Antibody Fv mutants against an Aeromonas RelE/ParE family toxin

The target is a type II toxin-antitoxin system RelE/ParE family toxin from Aeromonas.

Target sequence: MTLPVRVTATALTCLQDIEAFNAVHCGPEQAAVLVETLLTEAVAAISTNALLYRQCPATADYGLDVHERIDQKGYRVLYSVQPDAAYILLVLHQRQSIEDALYRHLILRQ

Starting Fv, numbered sequentially along each chain: VH: QVQLVQSGAEVKKPGASVKVSCKAFGYTFTSDRMHWVRQAPGQGLEWVGWIDPDKGYTRYAQKFQGRVTMTRDTSISTAYMELSRLRSDDTAVYYCARIERSLGLSLGSWGQGTMVTVSS VL: DIQMTQSPSSVSASVGDRVTIACQASQYYGDYLNWYQQRPGKAPQLLIYKLDTLQSGVPSRFSGSGSGTDFTLTINSLQPEDFATYYCQQAGPSSTTFGGGTKLEIK

Predicted starting complex, target first:
């Protein structure tokens, strides 16, 4: 059973930030491929088996039911599972603080 | 109010180049990518590429690689698209359009369009 | 690159009719699928974003839906001002692609 996947505006902003950072290191074309591949692979994996991936430890400390998928390059895709869809909430590199990202993207952004 | 104002119509011969400008008003020019989209007469919309006005990064559609250059001047909030080695099938209206992050990365604000006619 | 197939390329309809326009993407990016309306001689205008959310000022007779790579725009009870060309767009995080367009003409 596949579950629809919705990508929040915050998650897309995260992807654009990842693209900008990587463009410095590997150029704009490879950075674009990186973020497009990251998203398509995450959507495919989550839509196929949203409950396969474990609850994010950082958000569990705050009582939040948020799952994470970590890819081979260390990118974390944070999502929640709802009756209608899985919602991709944030996309972070392994060096980014989840707490700072939640504060910046979910609390400070209106 | 967000407004994108483009330069006027151009008539060019095959082999020439054209540079279209797009001046932005009503928002922080460096905060959002600027896209360029063209439309040949009677045809659909065709994405050309984007520029990140903050750092000058660009991405072009494969069809335009090697012929298009996008630049900007942040001091006057203006984006530019230059298309070289023009052919008759480059005749189109060229639009600039601002991406809007709050609207799902949609193109929420569009310029009025610049007609570029390529004829012998 | 993402490819978008939009159908039909044109449709004739009368005021009051219900019209459905379809788009299919070659890849699934989630629900970042947008719809634009373009009147003759004018720039396109955003109509629906994120699959099913109406842009401010858009009448409720417009709706969007979809799942996977299949998307639809529905116009209930057509009005004279709705005769225009409609485009879908898959917004990727970096690149973007438009459908071929659907011209909605008065019958």

All structures here are computer models, and all effects on binding are predicted from them, not measured.

The first mutant is heavy-chain R101Q, in CDR-H3, where the arginine hydrogen-bonds to target Q16 and lies near the like charge of target R109. Following this change, the complex is predicted to be less stable. The glutamine only grazes target T13, so losing the hydrogen bond probably costs more than relieving the repulsion gains. The starting design remains the parent sequence.

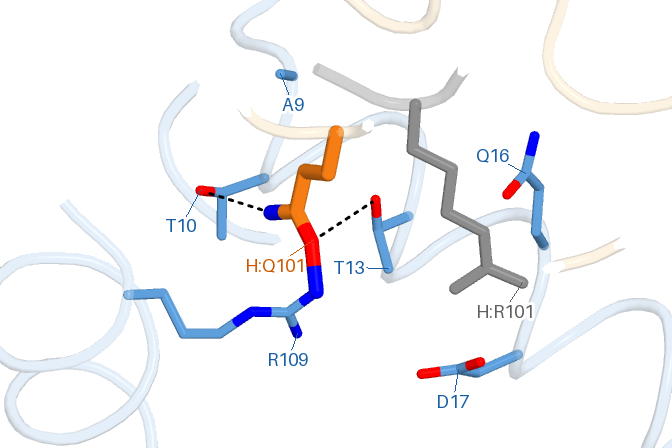
Heavy-chain R101Q, with the old side chain gray, the new one orange, and target residues including T13, Q16 and R109 blue. The close-ups each come from a single predicted structure, whose polar contacts are dashed; the description keeps to bonds found in a majority of the models.

Light-chain S95R changes a CDR-L3 serine that hydrogen-bonds to target E36 through both backbone and side chain. Predicted affinity is about flat, and the parent sequence stays. The arginine keeps the backbone bond, rests against E36 and forms a salt bridge with it. On this background, that seems an even trade for the serine's side-chain bond.

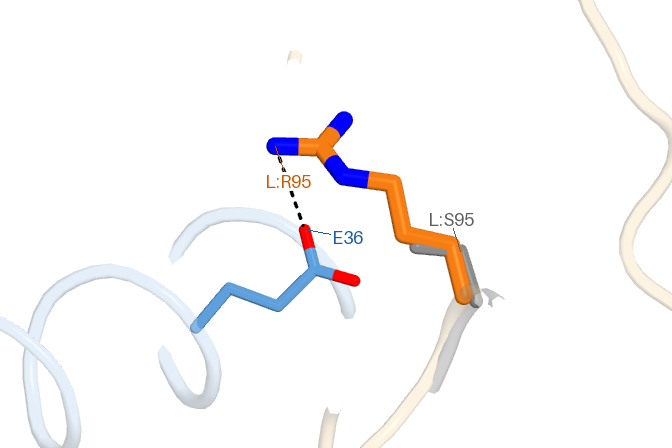
Light-chain S95R beside target E36.

Heavy-chain R101W puts tryptophan in place of the arginine that bonds to target Q16. This mutant's predicted binding is far weaker than that of the parent sequence. It cannot be placed reliably on the target, so there are no new contacts to read. A rigid, bulky ring may be a poor match for this polar patch.

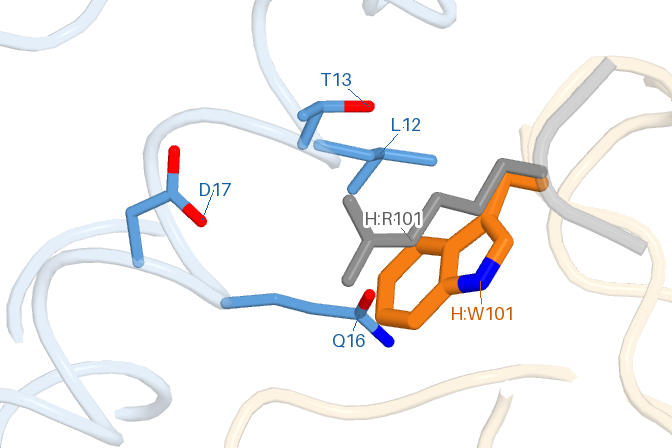
Heavy-chain R101W laid onto the parent pose, near target L12, T13, Q16 and D17.

The next mutant is heavy-chain R33F/light-chain Y32F. The CDR-H1 arginine lies against target Q16 and forms a salt bridge with E19, while the CDR-L1 tyrosine covers target V7 and L12. The computed outcome for binding is a steep decline, with no dependable bound arrangement. Loss of the salt bridge is a plausible cause, but the tyrosine hydroxyl goes at the same time and the effects cannot be separated.

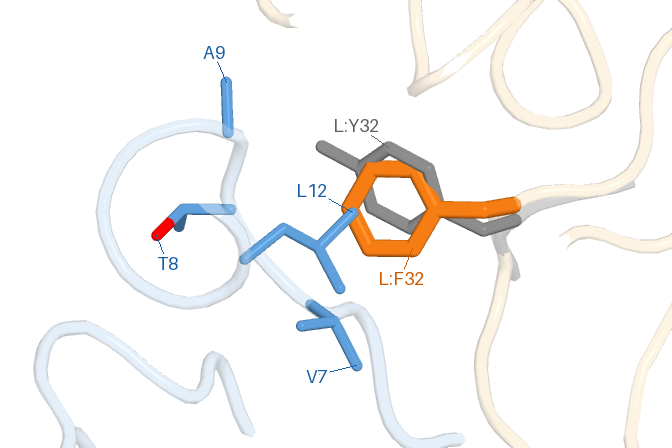
Light-chain Y32F laid onto the parent pose, near target V7, T8, A9 and L12.

Heavy-chain G104P/light-chain S94R alters both third loops. The glycine just brushes target L12; the serine hydrogen-bonds to target E19 and sits against A32 and E36. With these changes, the modelled complex is much less stable, and its geometry is uncertain. Proline could restrict the CDR-H3 backbone, arginine could crowd the serine's site, or both.

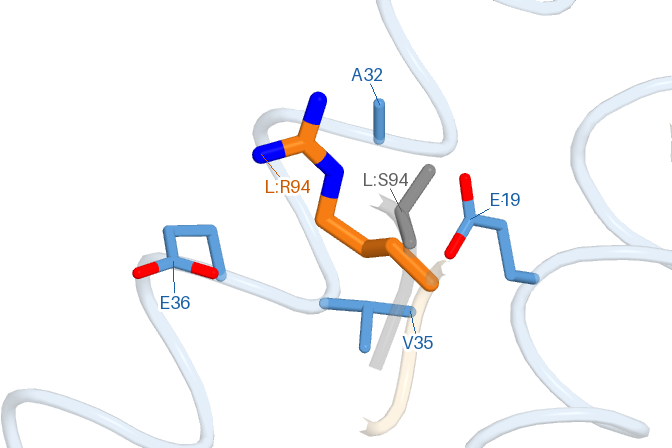
Light-chain S94R among target E19, A32, V35 and E36.

Light-chain S94D changes that serine alone, replacing the hydroxyl next to target E19 with a carboxylate. Predicted affinity is sharply down, and no convincing pose emerges. Charge repulsion is a likely reason, since the aspartate would sit between target E19 and E36, and it cannot donate a side-chain hydrogen bond as serine does.

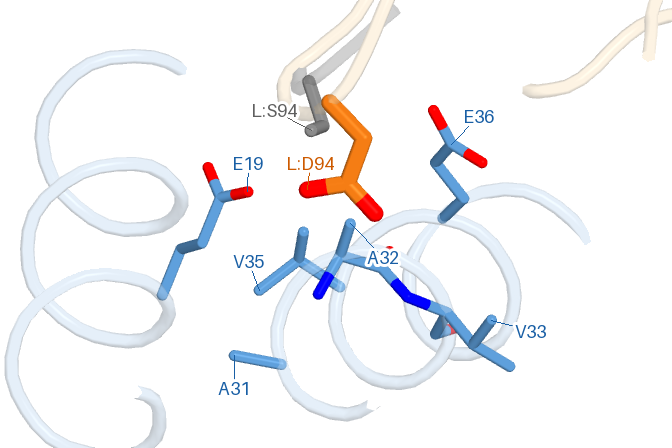
Light-chain S94D laid onto the parent pose, with target E19, A32 and E36 nearby.

Heavy-chain R33Y/R101D replaces two arginines, the first paired with target E19 and the second bonded to target Q16. Binding is expected to be far weaker than for the parent sequence. The structure is too uncertain to assign contacts. Removing two positive charges and adding a negative one probably suits this acidic stretch of helix poorly, though neither change can be blamed individually.

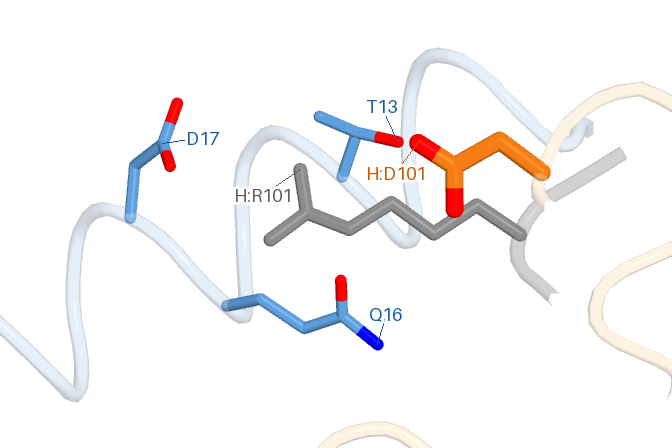
Heavy-chain R101D near target T13, Q16 and D17.

Heavy-chain R33K keeps the positive charge at the position that contacts target Q16 and pairs with E19. The result is a large predicted decline in binding, again without a trustworthy pose. Charge alone appears insufficient here. Arginine's longer reach and flat guanidinium group, which can donate several hydrogen bonds, may be what this parent sequence depends on.

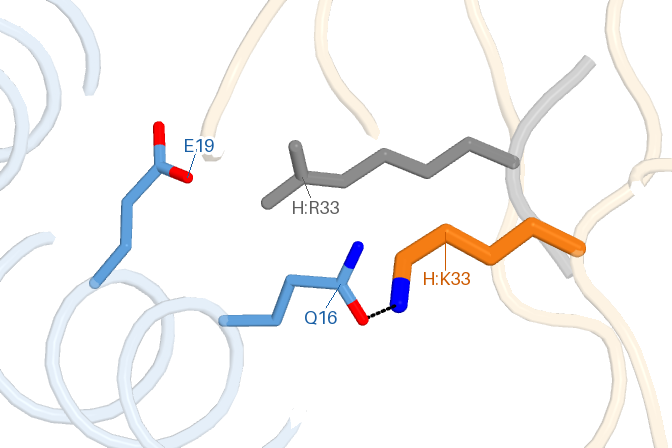
Heavy-chain R33K with target Q16 and E19.

Heavy-chain R59V changes a CDR-H2 arginine that leans on target A32 and forms a salt bridge with E36. After the change, the complex is computed to be less stable. Valine contacts target P28 instead, and this small nonpolar contact apparently does not make up for a long, charged side chain facing an acidic surface.

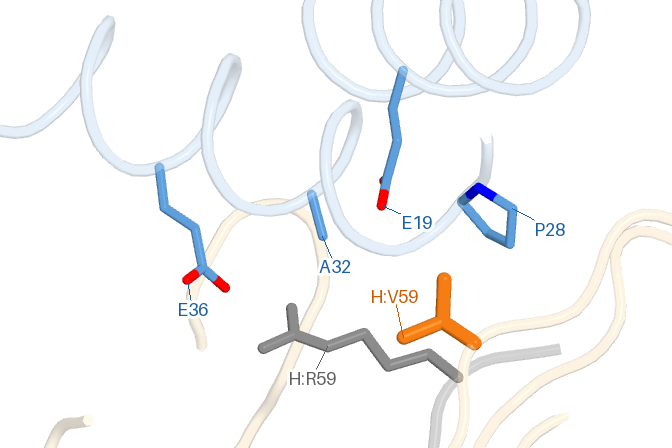
Heavy-chain R59V with target E19, P28, A32 and E36.

Light-chain P93Q replaces a CDR-L3 proline nestled among target L15, V35, E36 and L39. Predicted affinity drops steeply, and the binding mode is left unresolved. Proline offers a compact nonpolar ring and a constrained backbone. A flexible, polar glutamine probably fits less well between the target helices and may also loosen the loop.

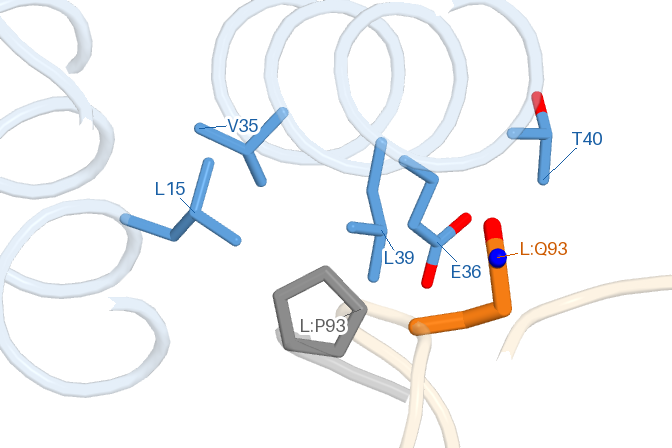
Light-chain P93Q laid onto the parent pose, among target L15, V35, E36 and L39.

Light-chain Y28N shortens a CDR-L1 residue that hydrogen-bonds to the backbone of target V5 and touches V43. This mutant is predicted to bind more strongly than the parent sequence and takes its place. Asparagine keeps the V43 contact but gives up the V5 bond. Elsewhere, light-chain Y29 and the backbone of light-chain S94 gain hydrogen bonds to target E36, and light-chain framework S67 meets target P4. The smaller residue may let the light chain settle more favorably as a whole.

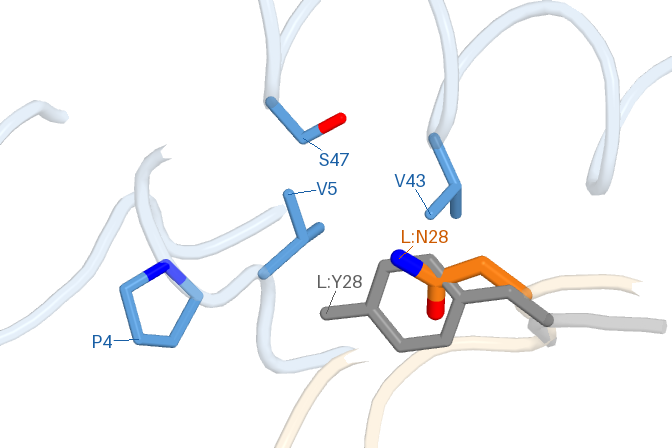
Light-chain Y28N with target P4, V5, V43 and S47.

On the Y28N background, light-chain D31Y changes a CDR-L1 aspartate that lies against target R6 and hydrogen-bonds to the backbone of V7. The resulting complex is predicted to be much less stable. The tyrosine contacts target L39 instead of that strand. Light-chain N28 loses target V43 and light-chain Y29 loses target E36, although heavy-chain R59 gains a salt bridge to E36. The short, acidic aspartate seems to anchor its loop to the strand.

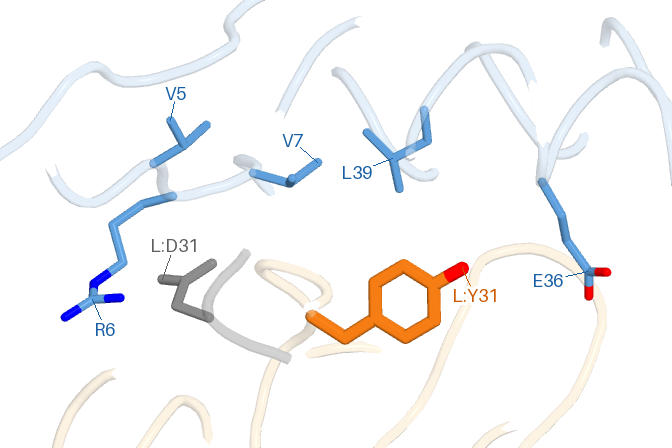
Light-chain D31Y with target V5, R6, V7, E36 and L39.

Heavy-chain W50R/light-chain G30M changes a CDR-H2 tryptophan that now only skims target E19 and a CDR-L1 glycine in marginal contact with target V5, V7 and V43. Modelled binding declines greatly. The arginine forms a salt bridge with E19, while the methionine hardly reaches V7. Light-chain N28 and Y29 again lose their contacts with target V43 and E36. Methionine may displace CDR-L1, but the missing tryptophan could also matter; a new salt bridge does not guarantee a net gain.

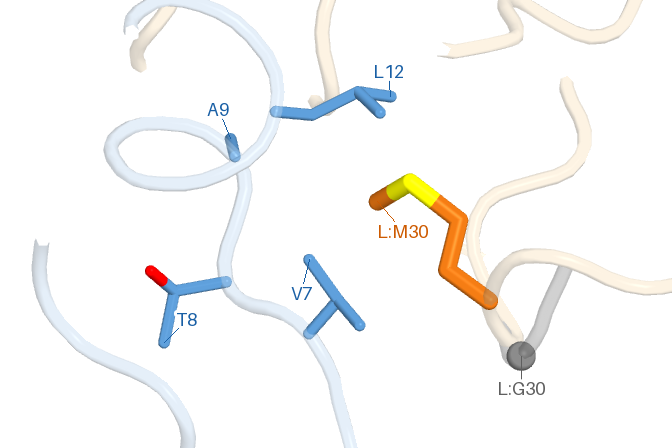
Light-chain G30M, with the parent binder laid onto the new pose, near target V7, T8, A9 and L12.

Heavy-chain S106A removes a hydroxyl from a CDR-H3 residue with no persistent target contact. Predicted affinity is down. Alanine makes no lasting contact either, yet two hydrogen bonds disappear: light-chain K50 to the backbone of target V7, and light-chain S95 to target E36. Direct contacts do not explain this, and an indirect effect on loop shape is only a possibility.

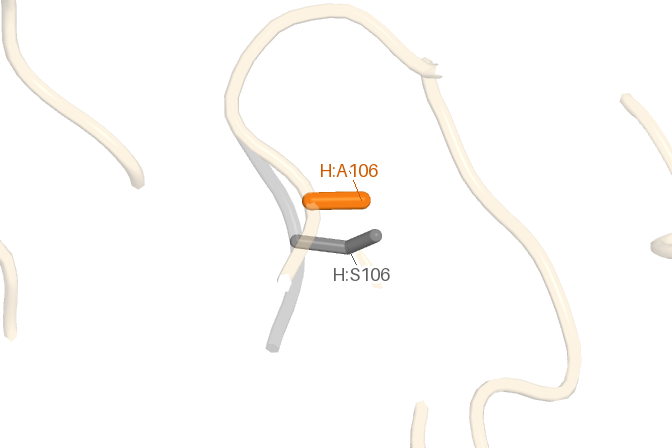
Heavy-chain S106A, with no target residue close enough to draw.

Light-chain Y29F removes the hydroxyl from a CDR-L1 tyrosine that hydrogen-bonds to target E36 and lies across E36, L39 and T40. Computed binding is stronger than that of the parent sequence, and the change is carried forward with Y28N. Phenylalanine makes only glancing contact with target L39 and V43, and light-chain K50 comes near the like charge of target R6. These contacts do not account for the gain, though a ring without a hydroxyl may be cheaper to take out of water.

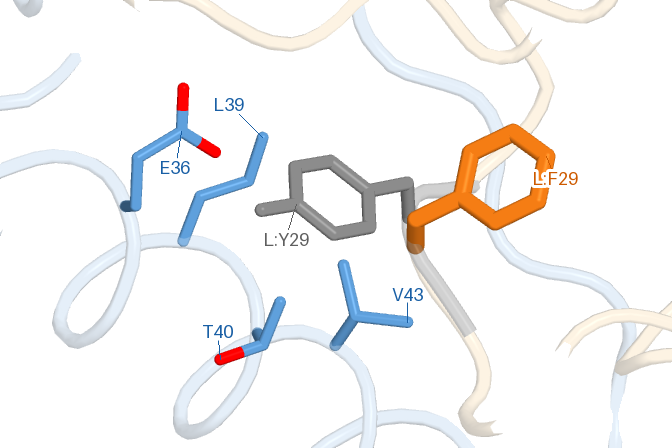
Light-chain Y29F with target E36, L39, T40 and V43.

Heavy-chain R101Q/light-chain S95R combines two changes tried singly on the starting design. In the current parent sequence, the arginine has no stable target contact, while the serine still bonds to target E36 through backbone and side chain. The predicted outcome for binding is an improvement, and both changes are kept. Heavy-chain Q101 hydrogen-bonds to target Q16, and light-chain R95 rests on target A32. Heavy-chain R59 shifts from target A32 to P28 and takes over the salt bridge to target E19 from heavy-chain R33. Target E36 loses light-chain P93 but gains a backbone hydrogen bond from light-chain D1. Since neither change helps the starting design alone, the benefit may depend on their pairing, on the altered CDR-L1, or on both.

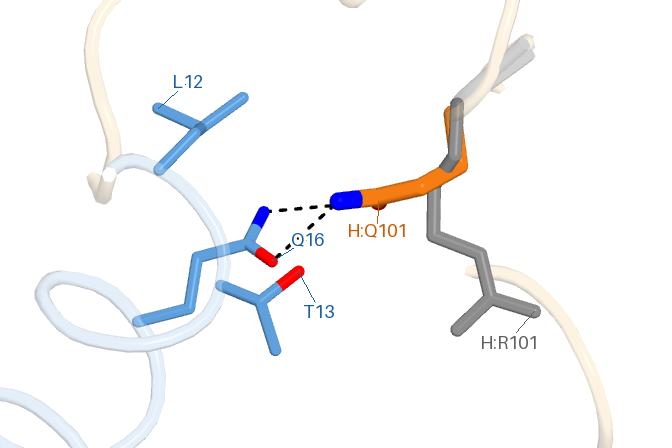
Heavy-chain R101Q with target L12, T13 and Q16.

The best design overall carries heavy-chain R101Q and light-chain Y28N/Y29F/S95R. It is predicted to bind far better than the starting Fv, and its interface is modelled with confidence.

Final sequence: VH: QVQLVQSGAEVKKPGASVKVSCKAFGYTFTSDRMHWVRQAPGQGLEWVGWIDPDKGYTRYAQKFQGRVTMTRDTSISTAYMELSRLRSDDTAVYYCARIEQSLGLSLGSWGQGTMVTVSS VL: DIQMTQSPSSVSASVGDRVTIACQASQNFGDYLNWYQQRPGKAPQLLIYKLDTLQSGVPSRFSGSGSGTDFTLTINSLQPEDFATYYCQQAGPSRTTFGGGTKLEIK

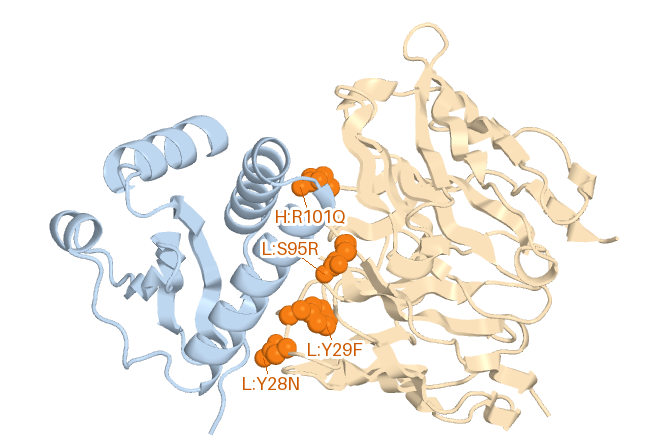
The whole final complex, with the target pale blue, the binder pale orange and the side chains that differ from the start as orange spheres.

The predictions favor a binder that holds the target's strand and neighboring helices together, largely through the light chain. At the strand, acidic light-chain D31 and D52 pair with target R6, while light-chain D31, Y32 and K50 hydrogen-bond to the backbone of target V7. On the helices, aromatic light-chain Y32 and nonpolar heavy-chain L105 cover target L12, and compact light-chain P93 fits against target L12, L15, Q16 and V35. Target E19 is best served by a small hydrogen-bond donor at light-chain 94 and a nearby arginine, finally heavy-chain R59. Asparagine at light-chain 28 and phenylalanine at 29 are preferred to tyrosine. Glutamine at heavy-chain 101 and arginine at light-chain 95 are favored only as a pair on that background.

The predictions argue against aspartate at light-chain 94, glutamine at light-chain 93, and large rings at light-chain 31 or heavy-chain 101. They also favor keeping the arginines at heavy-chain 33 and 59, and the serine at heavy-chain 106, even though that serine has no steady hold on the target.